Engineer: The target is a DUF982 domain-containing protein from Bradyrhizobium: MGWSAPFDTPIALPGRRELVTLRDAGAYIAALPTATQHRTEWQAAAEALLLVAEGGGDPMLARIGMMRALNAGKPAPVAEPRRKRARTYRLIR

The starting design is a 76-residue minibinder: MSKLEKLRAAAEEFFEGDGTPIARMKKSWILDNMSSDDPEDRREALEFAEIHLKNYPGKSPEEIEKFLSAIREVVQ

The predicted pose of the binder on its target:
């Protein structure tokens, strides 16, 4: 319920990391560089997460916002590994 | 009087004047984790706060420590 709600399908990240819940997604956004957090796409993703987590909407709406931000905030798909392996323990909850 | 009520007040004060979606999300995320019945959620929020509130833009070290202290009070 709320921030603990899972996405219908985990959000796959580069490096075999996954975001399973709204809580995972919120933590991900908050850990981004400050300049990245201020980008329009990430502001929109945060707003979608907040509305769903507090308003009880469909987690798919938050998933869409996250995917838009992840795709828009990256350079063209030309092999740019942003991170080494991240924690994936949240996959099994 | 309760530690959770003091924490909510501290969070409102800390994020006062920053109505951006990111700030509102962070406030909601921290408060939700700290009000959870699962102590692991509360510890996760404290760990997050100690890493990501340090050097928070526009906040003095005193303001940051005040908020962190309120979080620590709830965890322990």
């Amino acid at each position: 319920m709320g921030w603990s709600a899972p996405f219908d399908t985990p959000i796959a990240l580069p490096g075999r990391r996954e975001l399973v819940t709204l809580r995972d997604a919120g933590a991900y956004i908050a850990a981004l560089p400050t300049a990245t957090q201020h980008r329009t796409e990430w502001q929109a993703a945060a707003e979608a997460l907040l509305l769903v987590a507090e308003g009880g909407g469909d987690p798919m709406l938050a998933r869409i916002g996250m995917m838009r931000a992840l795709n828009a905030g990256k350079p063209a798909p030309v092999a740019e590994p942003r991170r080494k392996r991240a924690r994936t323990y949240r996959l099994i909850r | 009087m309760s530690k959770l009520e003091k924490l909510r007040a501290a969070a409102e004060e800390f994020f006062e004047g920053d109505g951006t979606p990111i700030a509102r999300m962070k406030k909601s995320w921290i408060l939700d984790n700290m009000s959870s019945d699962d102590p692991e959620d509360r510890r996760e929020a404290l760990e997050f706060a100690e890493i990501h509130l340090k050097n928070y833009p526009g906040k003095s070290p005193e303001e940051i420590e005040k908020f962190l202290s309120a979080i620590r009070e709830v965890v322990q």

Where do they meet?

Analyst: The structures and outcomes here are computed, so read every binding effect as a prediction. The site is mostly helical. From binder helix 2, M25 and W29 cover a patch that includes target W3, G26, A27 and I29, while P21 and I22 lie against target Q43 and A46. From helix 3, F48 and H52 reach target A30 and A31. Binder D32, N33 and D41 surround target R23.

Engineer: With that as the parent sequence, what does I22→K/R24→M/D32→Q/D41→A do?

Analyst: It is predicted to destabilize the complex severely. The variant has no reliable pose, so its contacts are unknown. Removing both acids that pair with target R23 could be costly, as could putting a charge where binder I22 meets target A46.

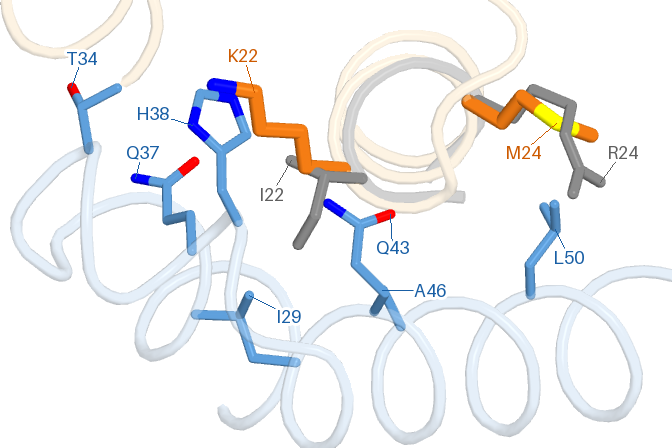
I22→K/R24→M overlaid on the parent pose, with old side chains gray, new ones orange and target residues, including Q37, A46 and L50, blue. In every panel, a dashed line is a polar contact in that particular model; the discussion ignores those that don't recur across predictions.

Engineer: What about N33→S/E44→L?

Analyst: The modelled interface improves greatly, and this becomes the parent sequence. The smaller serine keeps the hydrogen bond to target R23, while binder D41 now rests against that arginine and binder F48 reaches target A27. The leucine has no steady partner, so the benefit may come from neighbours settling closer.

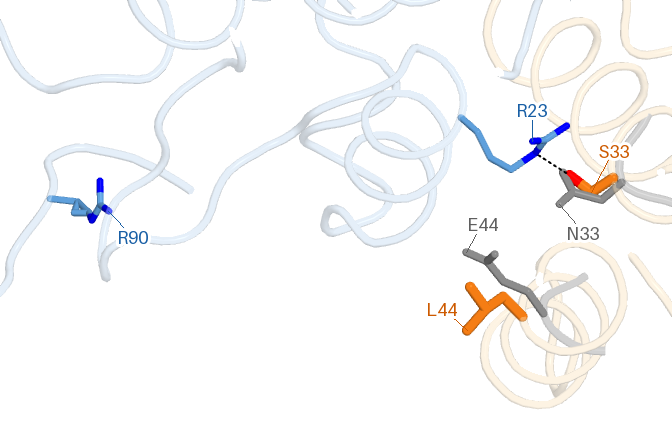
N33→S/E44→L with target R23 and R90.

Engineer: And K26→L/D41→H/F48→I/N55→D?

Analyst: This set is predicted to stabilize the complex and is carried forward. Binder L26 stays on target A30 without lysine's hydrogen bond to target Q37, and H41 replaces the salt bridge to target R23 with a hydrogen bond. Binder I48 still covers target A27 and A30, while D55 has no steady contact. Aliphatic side chains may suit this alanine-rich surface, though no edit is isolated.

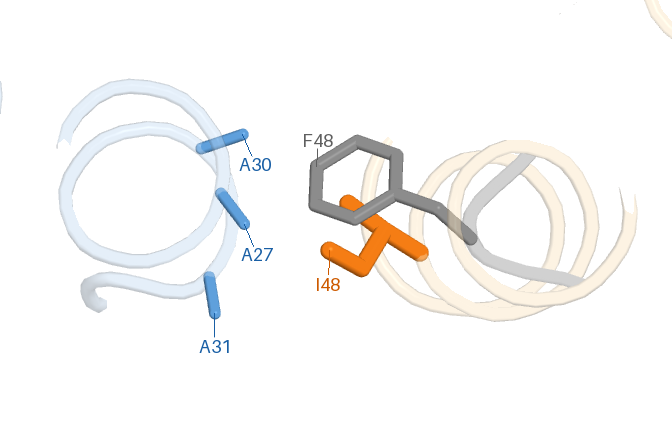
F48→I beside target A27, A30 and A31.

Engineer: How does T20→F/I22→V/S33→T/L44→P fare?

Analyst: The modelled interface deteriorates sharply. Contacts hardly explain it, since binder V22 keeps isoleucine's partners, T33 still bonds to target R23, and F20 remains marginal. Proline lacks a backbone amide hydrogen and may disrupt binder helix 3.

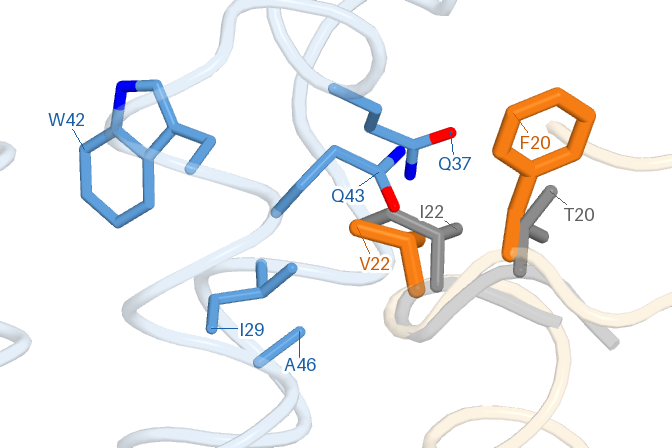
I22→V/T20→F near target I29, Q37, Q43 and A46.

Engineer: What happens with M25→F/L44→E?

Analyst: The modelled interface is essentially unchanged, so the parent sequence stays. Binder F25 keeps methionine's partners and adds target A30, but binder I22, R24 and S28 each lose some packing, perhaps cancelling the gain. Position 44 only grazes target A27 either way.

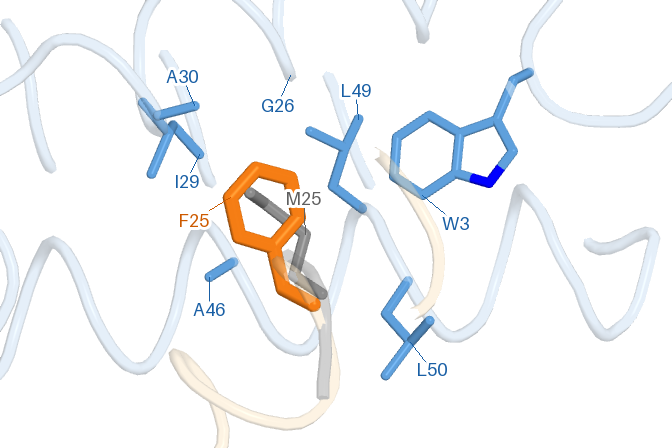
M25→F among target W3, G26, I29, A30 and A46.

Engineer: And P21→G/S33→N/D38→N/H52→N?

Analyst: Predicted stability holds level, and the edits are not kept. Binder G21 trades proline's packing on target Q43 and E47 for a backbone hydrogen bond to Q43. Binder N52 bonds to target A30 and Q37 in place of A31, N33 retains target R23, and N38 has no steady partner. The exchanges may balance out.

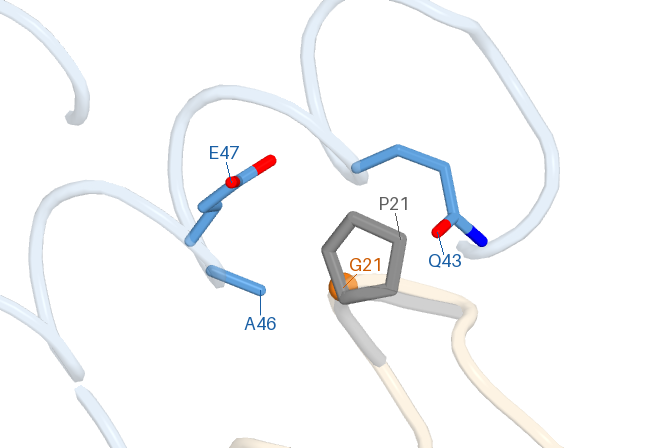
P21→G beside target Q43, A46 and E47.

Engineer: What comes of M25→R/S28→A/H41→R/H52→L?

Analyst: A large destabilization is predicted, with no dependable pose. Judging from the parent, one arginine brings charge into the nonpolar patch around target I29, and the other faces the like-charged target R23. Alanine also cannot make serine's hydrogen bonds to target W3 and E54.

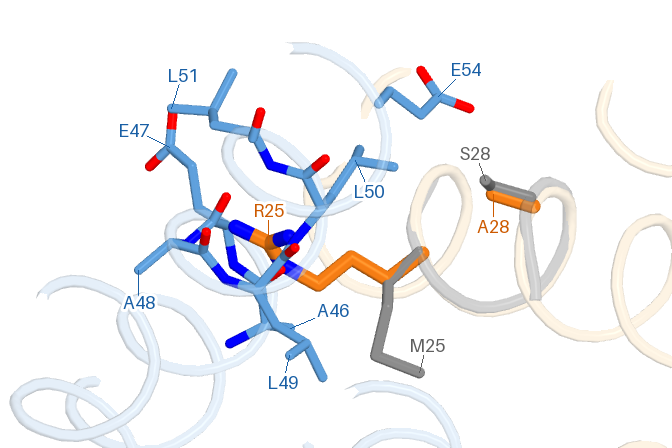
M25→R/S28→A overlaid on the parent pose, near target A46, L50 and E54.

Engineer: How about R24→F/W29→K/S33→T/H52→Y?

Analyst: The modelled interface deteriorates badly, and the binder cannot be placed with confidence. In the parent, binder W29 spreads across target W3, R23, G26 and A27 and bonds to the R23 backbone. Losing that flat ring is a plausible cause, though the other edits may contribute.

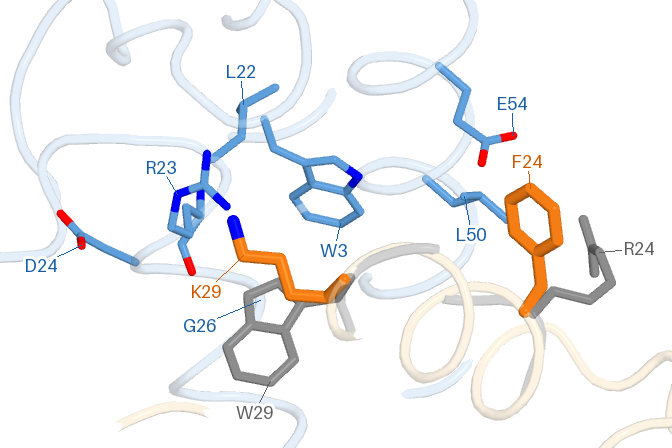
W29→K/R24→F overlaid on the parent pose, near target W3, R23, G26 and L50.

Engineer: What does M25→F/D38→N/R42→W/H52→N give?

Analyst: It is predicted to stabilize the complex and becomes the parent sequence. Binder F25 adds target A30, N52 bonds to the backbone of target A30 and L32, and I22 shifts from target A46 to H38. Binder N38 and W42 make no steady contact. All but R42→W appear in earlier neutral trials, so the gain may reflect the combination or an indirect effect of the tryptophan.

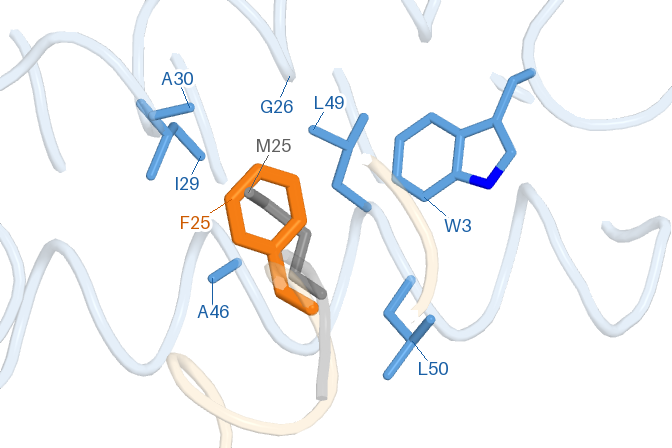
M25→F with target W3, G26, I29, A30 and A46.

Engineer: And T20→S/N52→L?

Analyst: The modelled interface is about as good as before, and the parent sequence stands. Binder position 20 still only brushes target Q43. Leucine gives up asparagine's bonds to the target backbone, and binder Y56 and P57 leave target H38. The contacts don't explain why this costs so little, but those bonds appear dispensable here.

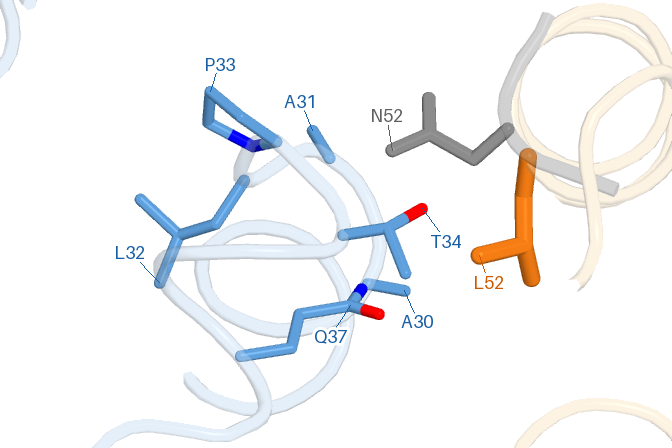
N52→L near target A30, A31, L32 and Q37.

Engineer: What is the effect of F25→M/N52→R?

Analyst: The pair is predicted to destabilize the complex. Methionine touches the same target residues as the ring, while arginine moves from the target backbone to target Q37. Binder I22 also loses target H38 and Q43, suggesting a shift in seating that either edit could cause.

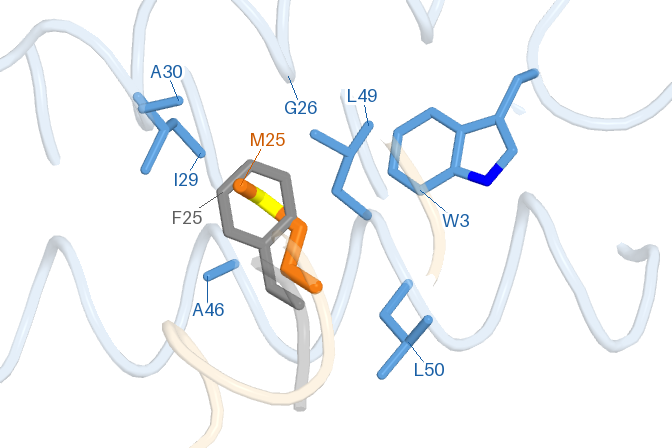
F25→M among target W3, G26, I29, A30 and A46.

Engineer: How does D32→F/H41→F/I48→S/Y56→Q turn out?

Analyst: The modelled interface deteriorates steeply. Both phenylalanines touch target R23 but cannot supply the former salt bridge and hydrogen bond. Binder S48 keeps only target A30, and Q56 merely skims target H38, where tyrosine sits in the parent. Polar pairing and nonpolar coverage probably both suffer.

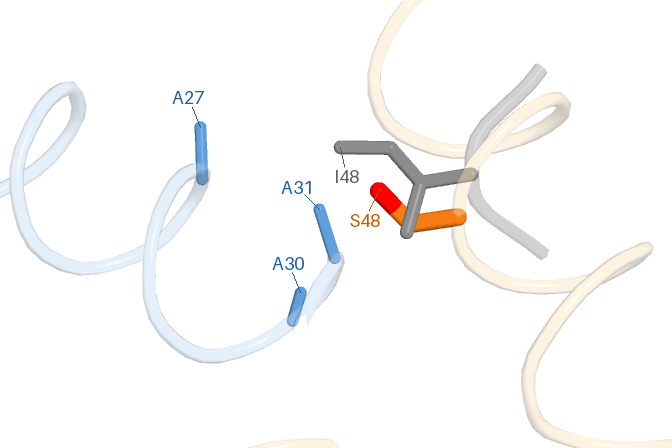
I48→S beside target A27, A30 and A31.

Engineer: What about P21→T/R24→P/N52→D/Y56→L?

Analyst: These edits are predicted to destabilize the complex strongly. Binder P24 forfeits the salt bridge that R24 now makes with target E47, and may strain helix 2. Binder T21 loses target Q43, L56 loses target H38, and D52 turns to target Q37, perhaps because aspartate cannot donate hydrogen bonds to backbone carbonyls.

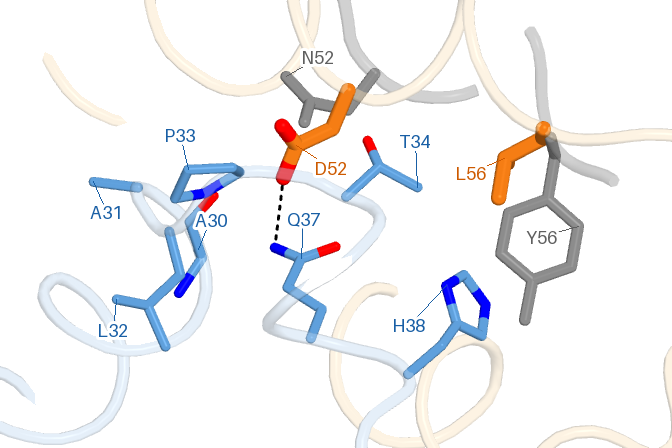
N52→D/Y56→L near target A30, L32, Q37 and H38.

Engineer: And I48→V/P57→T?

Analyst: The modelled interface deteriorates greatly. Valine is just one carbon smaller, yet it touches only target A30, where isoleucine spans A27, A30 and A31. In the binder loop, threonine loses proline's contact with target H38, and binder I22 leaves that histidine too. Either edit could be responsible.

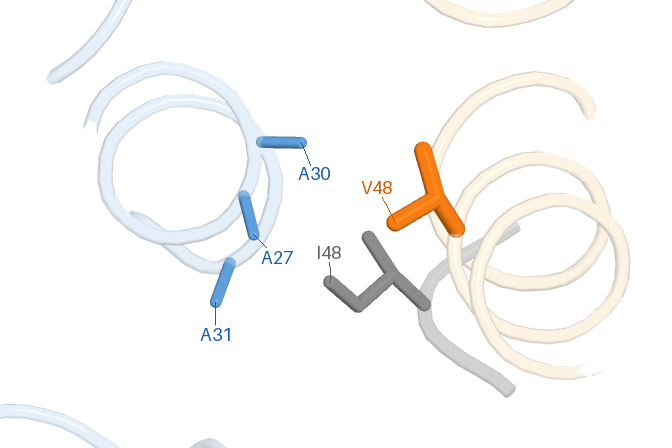
I48→V with target A27, A30 and A31.

Engineer: Where does R24→K/F25→A lead?

Analyst: To a predicted destabilization of the complex. Lysine keeps the charge but not the salt bridge to target E47. Alanine reaches only target A46, giving up the ring's contacts with W3, G26, I29 and A30, which probably leaves the patch underfilled.

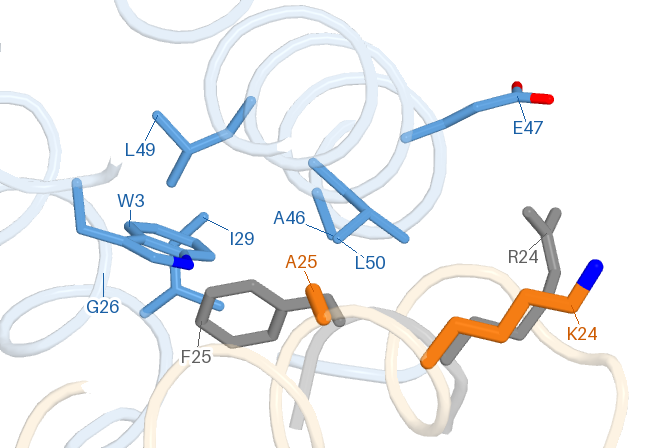
F25→A/R24→K near target W3, I29, A46 and E47.

Engineer: What does I22→F/L26→S/D32→G/I48→E do?

Analyst: It is predicted to destabilize the complex heavily. Binder F22 loses target H38 and Q43, S26 leaves target A30, and G32 cannot pair with target R23. Binder E48 retains only target A27 and sets a charge against methyl groups, likely a poor match.

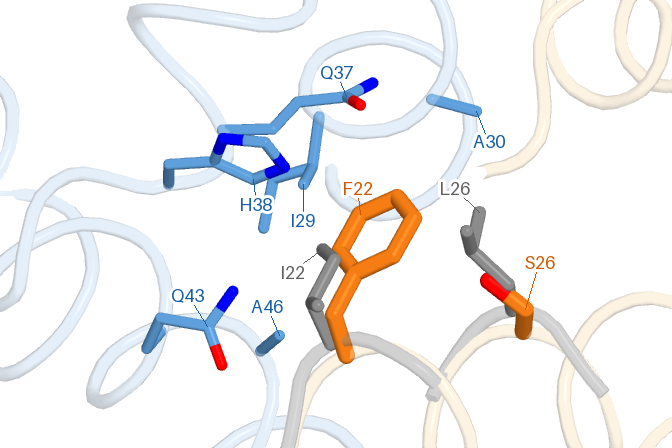
I22→F/L26→S near target I29, A30, Q37, H38 and Q43.

Engineer: How about I22→T/I48→F/D55→Y/P57→L?

Analyst: Here the modelled interface deteriorates severely. Binder T22 scarcely reaches target Q37 and Q43, and binder positions 55 to 57 hold no steady contact, releasing target H38. Binder F48 meets only target A30. Phenylalanine occupies that position in earlier parents, so the combined losses may matter more than the ring alone.

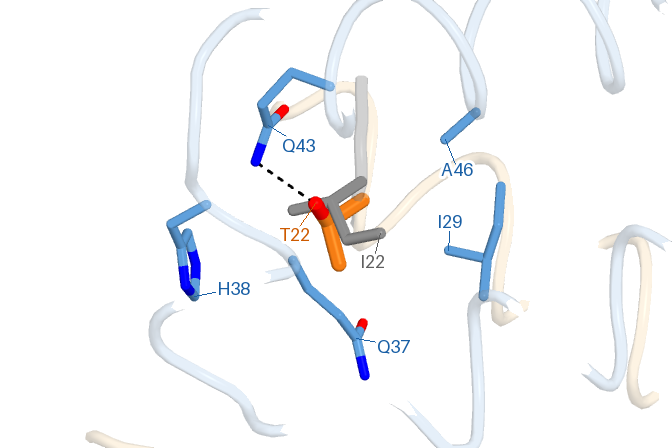
I22→T beside target Q37, H38 and Q43.

Engineer: And F25→V/L26→F/S28→N/W29→Y?

Analyst: A major destabilization of the complex is predicted. Binder V25 trades target W3 and A30 for L49 and L50, while F26 stays on target A30. Binder N28 loses the hydrogen bond to target W3, and Y29 loses both that tryptophan and the bond to the target R23 backbone. A looser hold around target W3 may be the common thread.

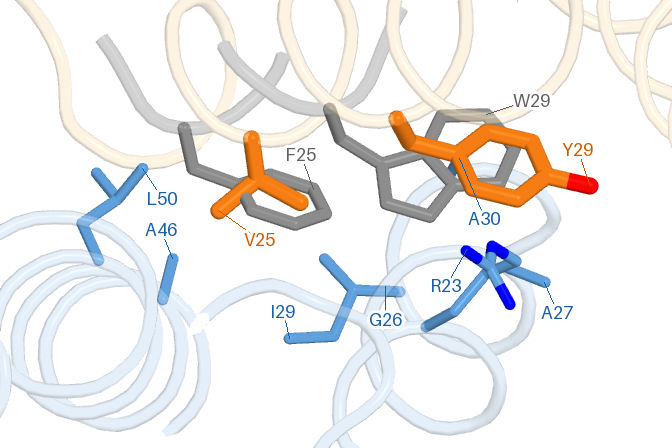
F25→V/W29→Y among target R23, G26, A27, I29 and A46.

Engineer: Which design comes out best overall?

Analyst: The parent sequence carrying M25→F/K26→L/N33→S/D38→N/D41→H/R42→W/E44→L/F48→I/H52→N/N55→D. Its modelled interface is confidently placed and greatly improved over the start: MSKLEKLRAAAEEFFEGDGTPIARFLKSWILDSMSSDNPEHWRLALEIAEINLKDYPGKSPEEIEKFLSAIREVVQ

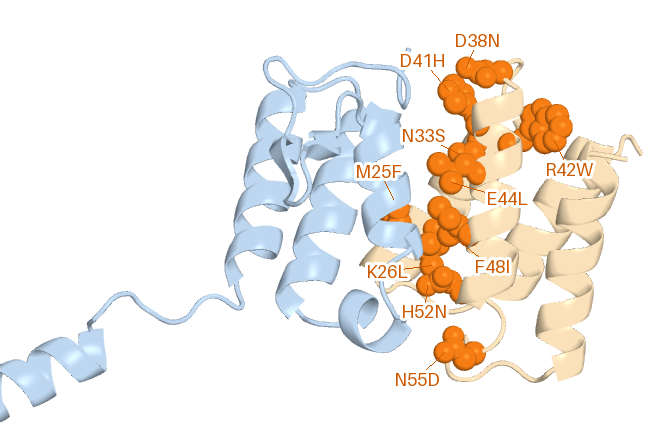
The final complex, with the target pale blue, the binder pale orange and side chains that differ from the start as orange spheres.

Engineer: So what does this target want from a binder?

Analyst: The predictions favor a nonpolar core fitted over the target's small helical residues. On binder helix 2, that means phenylalanine or methionine at 25, leucine at 26 and tryptophan at 29, covering target W3, G26, I29 and A30. Isoleucine at 48 spans the target's three neighbouring alanines, while binder I22, Y56 and P57 gather around target H38.

Around that core they favor polar partners: binder D32 and hydrogen-bonding H41 for target R23, S28 for target W3 and E54, and R24 for target E47. Asparagine at binder position 52 suits the target backbone, though leucine is tolerated.

Because the edits come in groups, these preferences are inferences. They argue against charged or undersized side chains at binder positions 22, 25, 29 and 48, against stripping target R23 of its polar partners, and against new prolines inside the binder's helices.